# A helical minibinder against a DUF4376 domain-containing protein

The most distinctive residue at this site on the DUF4376 domain-containing protein was a glycine in one of its helices. Having no side chain, it left the backbone open to a hydrogen bond from the starting design, a 65-residue minibinder with two helices and an acidic tail.

Target sequence: MSNIDMSLVITAEDKAAEARAAKLAQITVERDRRISGGFTFEGVEYQTRPEDLENMAGAATSALEAIVNGALPGDLRWDDPNVDFAWIAADNSLTPMDAQTTLAMGKAAKRHKQLHIFTARQMKNLAVLPDDFTDDAHWPA

Starting binder: MKFKSIKKKLKQILQKLLKKINSGKGDNADKLEQLEEAFEIAEDYLEFLEFMDDDDDDDDDDDEQ

Co-folded model of the target and the binder:
């Protein structure tokens, strides 16, 4: 006859719940790693750290306002009349951008983050979480 | 600029865009098309920022403690 104190025994259900919670957290970490790992826009790679995404949203907002005020395609001085506007790419090169291109980049950066958030949510809703959740095949390009 | 400030400014820009589109300012059909496209992008951006404010897609992670 067993003398095991049943108050100390972790049930199989408790272990399964702990394992699921841990994998949910790992999926979130993988999502955030991919969001912050950069993206490619019009053949150039840009950084997408949280601060970069905030700056891109702000620049896109300024570009929208410039377009409302009549900024034309090809105008690099839409943000500051004394300075050509440019974005620093992941390789530290400068990409000159008019307001229309800046807006398009901000939209693409938004989509990059949104698609990853959506992908992780769909994965977390599965009854069985994939062991290979870090495989590129699960995630947006 | 913080996302909260960006959201407020986007709402103001949407109002300005709508006024320009409805008034028919800019006789050029290409200009009006650009304004309408800008309106769609701004609206989509505002939706996304509201999604980020409301969405904690880690709801299942609230009990991780």
């Amino acid at each position: 006859m067993s003398n095991i104190d049943m108050s100390l025994v972790i049930t199989a259900e408790d272990k399964a719940a702990e394992a699921r919670a841990a994998k949910l957290a790992q999926i979130t970490v993988e999502r955030d790693r991919r969001i912050s790992g950069g993206f490619t826009f019009e053949g150039v790679e840009y950084q997408t750290r949280p601060e970069d995404l905030e700056n891109m949203a702000g620049a896109a907002t300024s570009a929208l306002e410039a377009i409302v005020n009549g900024a034309l395609p090809g105008d690099l001085r839409w943000d500051d009349p004394n300075v050509d506007f440019a974005w620093i790419a992941a390789d530290n090169s400068l990409t000159p951008m008019d307001a229309q291109t800046t807006l398009a980049m901000g939209k693409a950066a938004k989509r990059h983050k949104q698609l990853h958030i959506f992908t992780a949510r769909q994965m977390k809703n599965l009854a069985v979480l994939p062991d290979d959740f870090t495989d590129d095949a699960h995630w947006p390009a | 600029m913080k996302f909260k400030s960006i959201k407020k400014k986007l709402k103001q820009i949407l109002q300005k865009l709508l006024k320009k589109i409805n008034s028919g300012k800019g006789d050029n059909a290409d200009k009006l098309e650009q304004l309408e496209e800008a309106f769609e992008i701004a609206e989509d951006y505002l939706e996304f920022l509201e999604f980020m404010d409301d969405d904690d897609d880690d709801d299942d992670d609230d009990d991780e403690q």

All structures and shifts in binding described here were computed, and none was checked by experiment.

Binder helix 1 ran along the target from E54 to V68. Helix 2 reached from that same stretch across to target residues L103 to I117, and the tail met target R31 and R121. Each round made swaps in the working design, the best binder up to that point.

## The two helices and the target's E54 to V68 face

Round 1, F3->H/L17->V/Y45->V, was predicted to be tolerated, with no gain, so the starting binder stayed. Binder F3 had rested on target E54 and A57, and L17 on target V68. Y45 had lain among target A57, A60, G106 and K110, hydrogen bonding to the glycine's backbone. The variant could not be placed reliably, leaving it unclear why such substantial changes made so little difference.

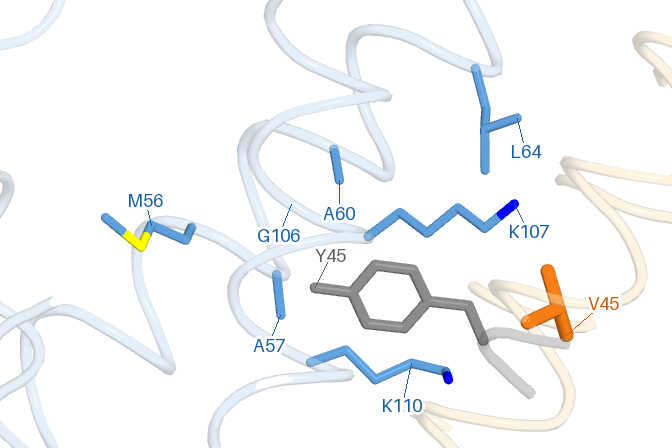
Y45->V near target A57, A60, G106 and K110, with the variant laid onto the earlier pose, the old side chain gray, the new one orange and target residues blue. The close-ups each come from a single predicted structure, whose polar contacts are dashed; the text counts only contacts that most of the models share.

In round 2, F3->Q/K9->L/A38->I was computed to be unfavorable. It removed the ring at binder position 3, took away the salt bridge from binder K9 to target E65, and enlarged an alanine that had only grazed target L64 and I67. With no dependable model of the complex, the blame could not be divided.

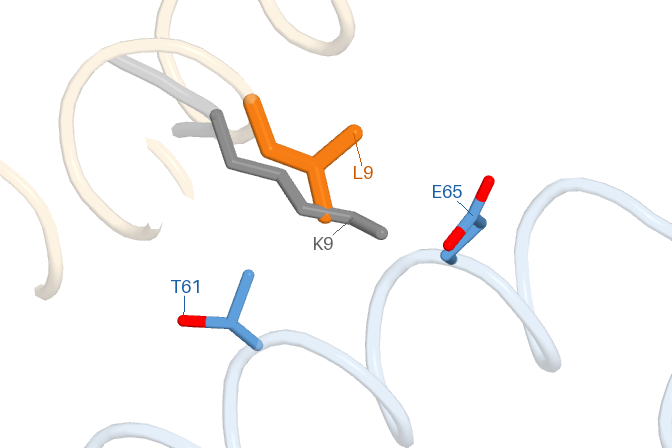
K9->L beside target T61 and E65.

Round 3 made K9->L alone, and it was predicted to destabilize the complex. The lysine had lain against target T61 while pairing with E65. Leucine could plausibly supply the packing but not the charge, so the lost salt bridge was the likely cause, although the new binding geometry was uncertain.

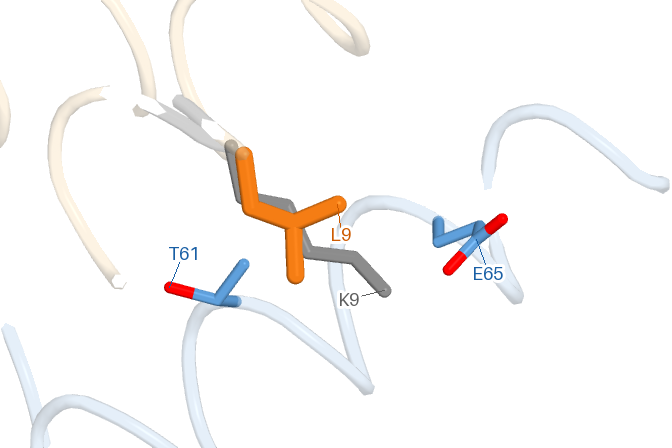
The single swap K9->L, with target T61 and E65.

The predicted effect of round 4, L10->Q/L35->A/F51->Y, was negative. Binder L10 had covered target T61, L35 had brushed target I67 and V68, and F51 had leaned on target I117. Each swap reduced hydrophobic character, which may have hurt the interface or the binder's own core, but no trustworthy arrangement emerged to tell these apart.

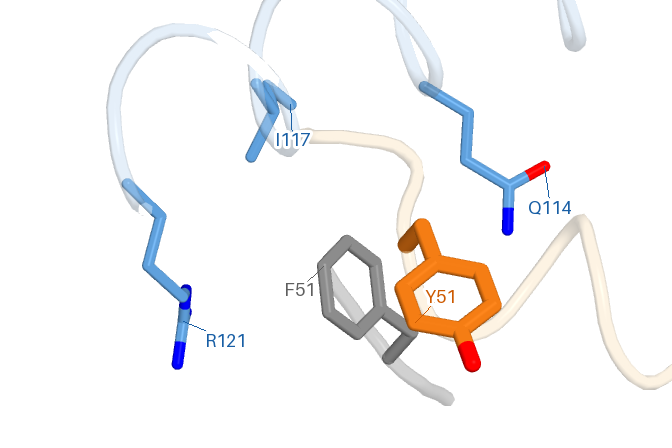
F51->Y near target Q114, I117 and R121, with the variant superposed on the earlier pose.

Round 5, I6->L/Y45->R, was predicted to be damaging. Binder I6 had fitted over target A57 and G58, small residues against which a change in branching could matter. An arginine at binder position 45 would also bring positive charge near target K110. Both explanations rested on the old structure, since the variant's placement was unresolved.

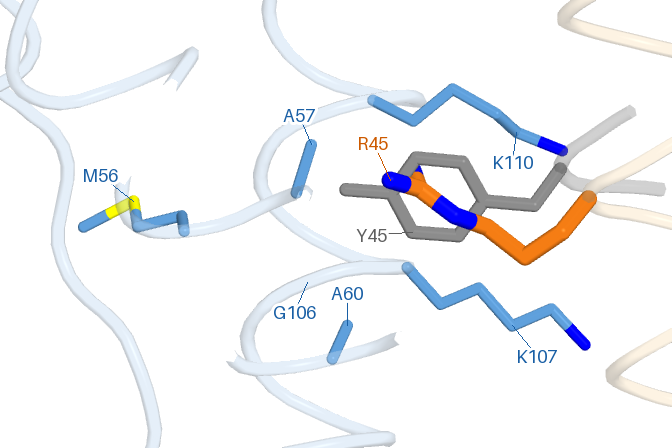
Y45->R among target A57, A60, G106, K107 and K110.

## The chain ends and the patch around target V68

For round 6, M1->S/D56->W, the predicted effect was neutral, and neither swap was kept. The binder's D56 had scarcely reached target R121, whereas the tryptophan settled on target F118, and binder D60 gained a salt bridge to target K124. At the other end, S1 lost methionine's faint touch on target E54, binder F3 left that same residue, and I6 came off target A57 and G58. The gains and losses may have cancelled.

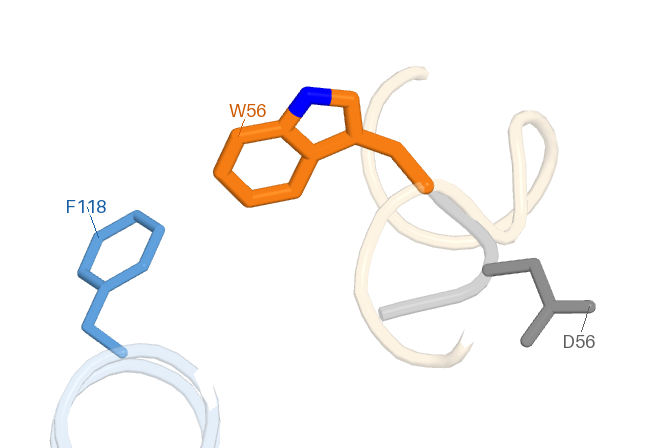
D56->W next to target F118.

Round 7 brought L10->K/L35->M, which was computed to be unfavorable. A charge replaced the leucine over target T61, and a more flexible chain replaced the one skirting target I67 and V68. Partly burying a lysine seemed the likelier cost, but the swaps were not separated and the new contacts could not be established.

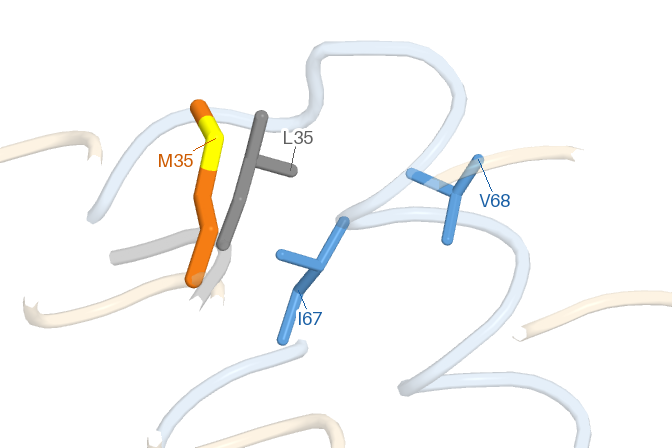
L35->M near target I67 and V68, with the variant overlaid on the earlier pose.

In round 8, K2->T/K16->L/Q65->E was predicted to stabilize the complex, and the variant became the working design. Binder position 16 traded a salt bridge with target E65 for nonpolar contact with target V68. Binder T2 lightly touched target E54, where the lysine had made no lasting contact, and the backbone of binder F3 gained a hydrogen bond to that glutamate. The binder's own residue 65 had no steady partner before or after. Better cover of the valine or a better seated start to helix 1 could each have contributed.

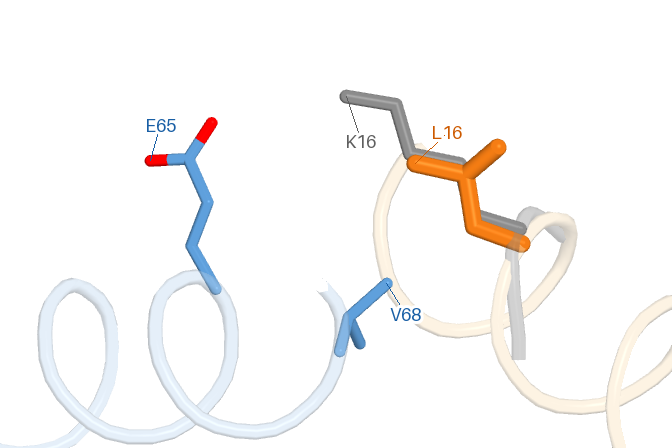
K16->L with target E65 and V68.

## Side chains along the helical faces

Round 9, I6->L/A38->F, was predicted to destabilize the complex severely. It reshaped the side chain over target A57 and G58 and put a large ring where alanine had just reached target L64, I67 and L103. Crowding at either place was conceivable, but the modelling gave no reliable complex to inspect.

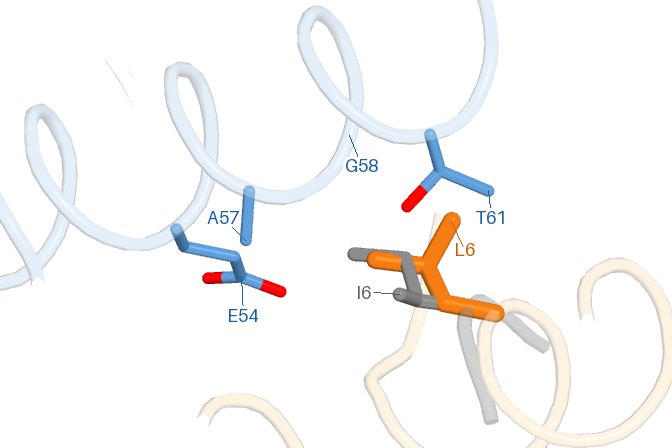
I6->L against target E54, A57, G58 and T61.

The predicted effect of I13->T/L16->W/M52->Q in round 10 was strongly negative. Binder I13 had spanned target T61, L64 and E65, while L16 had sat on target V68 and M52 on target I117. Threonine offered less nonpolar surface at the middle of helix 1, and tryptophan demanded much more room a turn away. Either might have spoiled the fit, though where this variant would sit remained unclear.

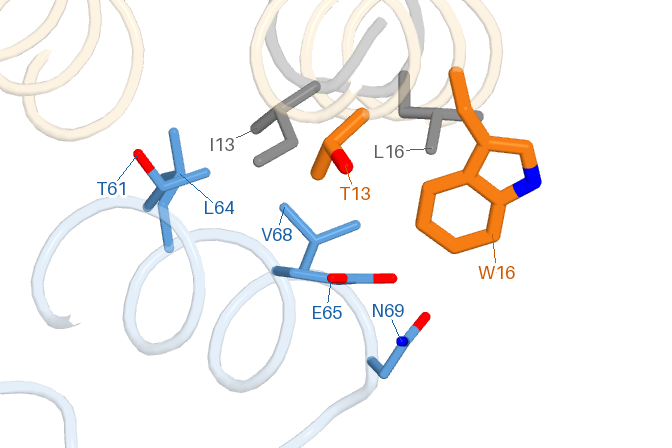
I13->T and L16->W along target T61, L64, E65, V68 and N69.

Round 11, F3->M/F48->M/D57->N, was computed to be unfavorable. It removed one ring from target E54 and A57 and another from target K110, K113, Q114 and I117, and it neutralized an aspartate loosely associated with target R31 and R121. Flat rings may suit these surfaces better than flexible methionines, but there was no credible structure to support that reading.

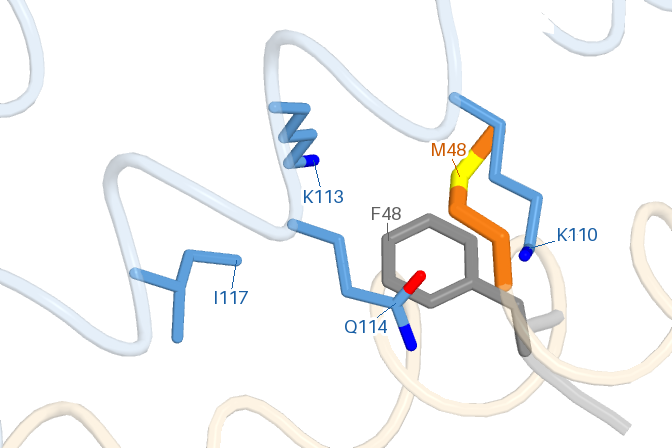
F48->M among target K110, K113, Q114 and I117.

In round 12, F3->Y alone was predicted to be highly advantageous, and it was carried forward. Like phenylalanine, the tyrosine lay against target E54 and hydrogen bonded to it through the binder's backbone. It gave up contact with target A57 but added a hydrogen bond to the backbone of E54. Since the only chemical difference was a hydroxyl, the natural inference was that this group anchored the ring to the target's main chain.

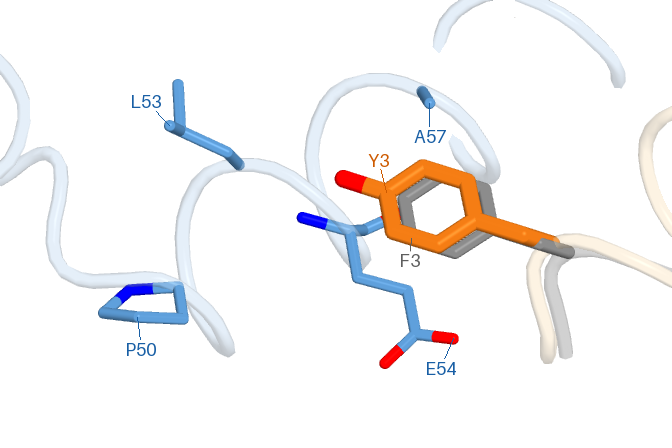
F3->Y with target P50, L53, E54 and A57.

Round 13, A38->L/M52->Q, was computed to be favorable, and both swaps entered the working design. Leucine made full contact with target L64 and I67, which alanine had hardly reached. At binder position 52, methionine had by then been resting on target K113, and glutamine hydrogen bonded to that lysine instead. These gains apparently outweighed the loss of contact between binder I13 and target T61 and between binder A42 and target L64. Neither swap was tested alone, though M52->Q was evidently acceptable in different company from that of round 10.

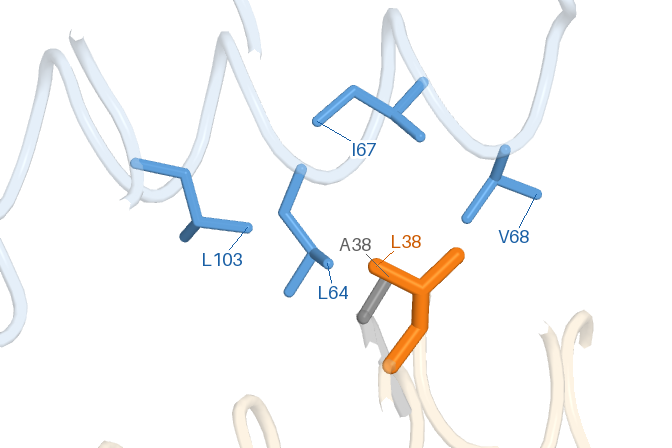
A38->L facing target L64, I67, V68 and L103.

## The small target residues A57, G58 and G106

Round 14, I6->S/K9->L/I41->T, was predicted to be damaging. Serine only skimmed target A57, G58 and T61. Binder L9 still lay against target T61 and E65 but lacked the salt bridge, in line with the reading of round 3, and T41 preserved the contacts with target L103 and K107. Binder Y3 lost its bond to the target E54 backbone, and F48 drew away from target I117. New contacts from Y3 to target A57 and from Y45 to target K107 seemingly did not compensate.

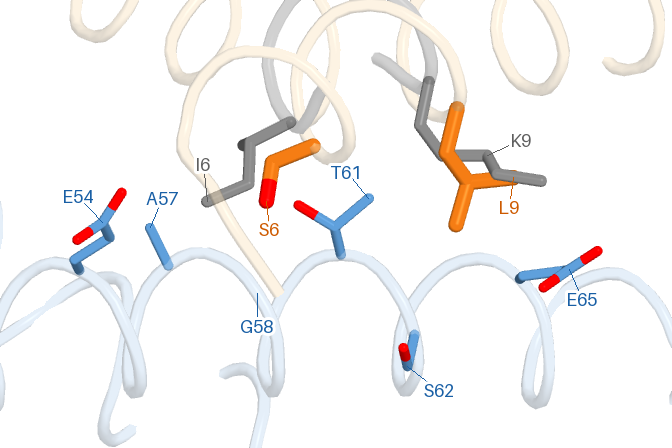
K9->L and I6->S along target E54, A57, G58, T61, S62 and E65.

T2->V/Y45->R/F51->R, in round 15, was computed to be very unfavorable. Binder T2 had been only marginally involved with target E54, but Y45 had occupied the surface around target G106, and F51 had covered target I117 and F118. The variant had no well-defined placement. Repulsion between the new arginines and the target's basic face was a reasonable guess, as was lost aromatic packing.

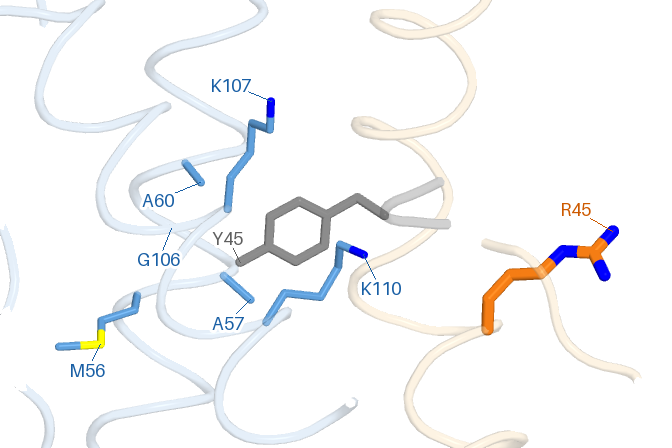
Y45->R near target A57, A60, G106, K107 and K110, with the variant set onto the earlier pose.

Round 16 made the single swap I6->N, and the predicted effect was strongly negative. Where isoleucine had fitted closely on target A57 and G58, asparagine merely brushed them and T61. Binder Y3 again lost its bond to the target E54 backbone, K9 lost its packing against target E65, and F48 left target I117. Alanine and glycine offer no side-chain partner for an amide, so this patch probably needed a nonpolar residue, which in turn helped to seat its neighbors.

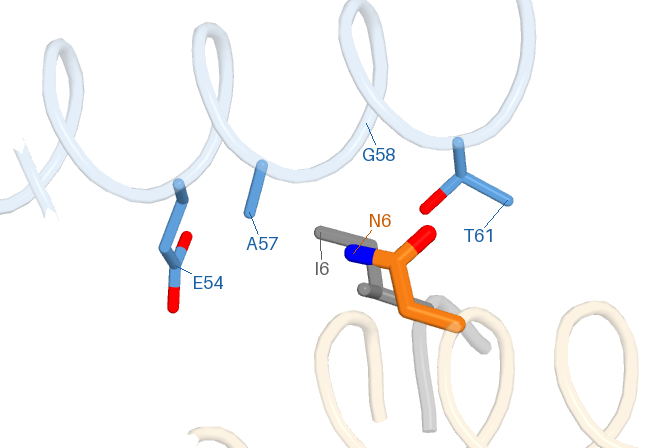
I6->N over target E54, A57, G58 and T61.

In round 17, E33->A/Y45->M was predicted to be tolerated but no better, and the working design stood. Binder position 33 had no stable target contact in either form. Methionine gave up the tyrosine's bond to target G106 and lay instead against target A60, T61 and L103, while binder L38 gained target V68. Together with the valine of round 1, this suggested that the hydrogen bond was dispensable when a nonpolar residue took over.

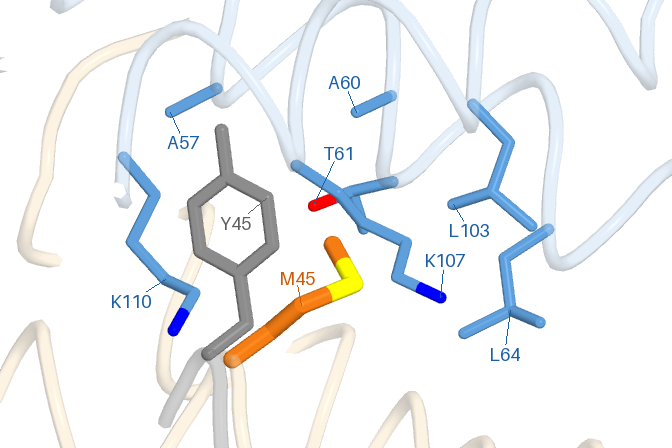
Y45->M among target A57, A60, T61, L64, L103, K107 and K110.

## The acidic tail

Round 18, E64->Y, was computed to be neutral and was not adopted. Neither glutamate nor tyrosine at this binder position held any persistent contact with the target, which fitted the lack of change.

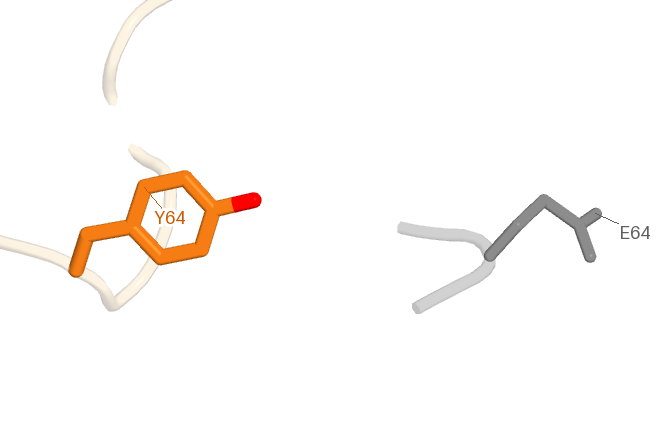
E64->Y with the old binder laid onto the new pose and no target residue near enough to draw.

## The whole interface

The best design was the one from round 13, carrying K2->T/F3->Y/K16->L/A38->L/M52->Q/Q65->E. It was predicted to form a far more favorable complex than the starting binder, and its interface was modelled with confidence.

Final binder: MTYKSIKKKLKQILQLLLKKINSGKGDNADKLEQLEELFEIAEDYLEFLEFQDDDDDDDDDDDEE

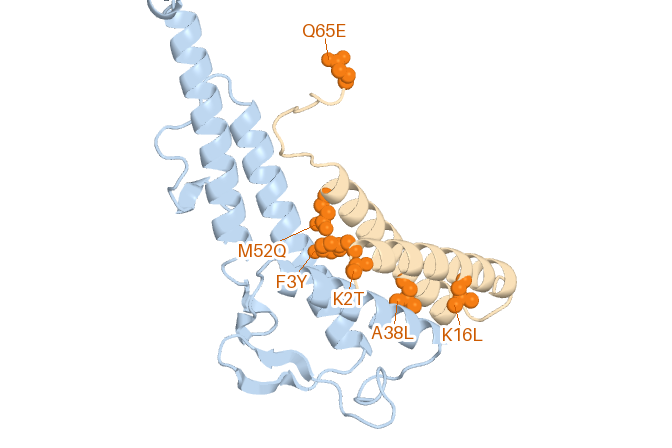
The final complex, with the target pale blue, the binder pale orange and the side chains that differ from the start as orange spheres.

On helix 1, the predictions favored tyrosine at binder position 3, bonded to the target E54 backbone, isoleucine at 6 over target A57 and G58, and lysine at 9 paired with target E65. These were the clearest lessons, because single swaps isolated each of them. Grouped swaps also supported aliphatic residues at binder positions 10, 13 and 16, along target T61, L64 and V68.

On helix 2, the favored design had leucine at 38 against target L64 and I67, together with glutamine at 52 bonded to target K113. It kept phenylalanines at 48 and 51 over the target stretch from K110 to F118. Binder position 45 accepted tyrosine, methionine or, with less structural certainty, valine. Tail aspartates 57 and 59 paired with target R31 and K124, but variants with an aromatic in the tail brought no net predicted gain.

The predictions argued most directly against a polar residue at binder position 6 and against replacing the lysine at 9 with leucine. More tentatively, since these swaps came in groups, they disfavored arginine at 45 or 51, polar residues at 10 or 13, leucine at 6, and bulky rings at 16 or 38.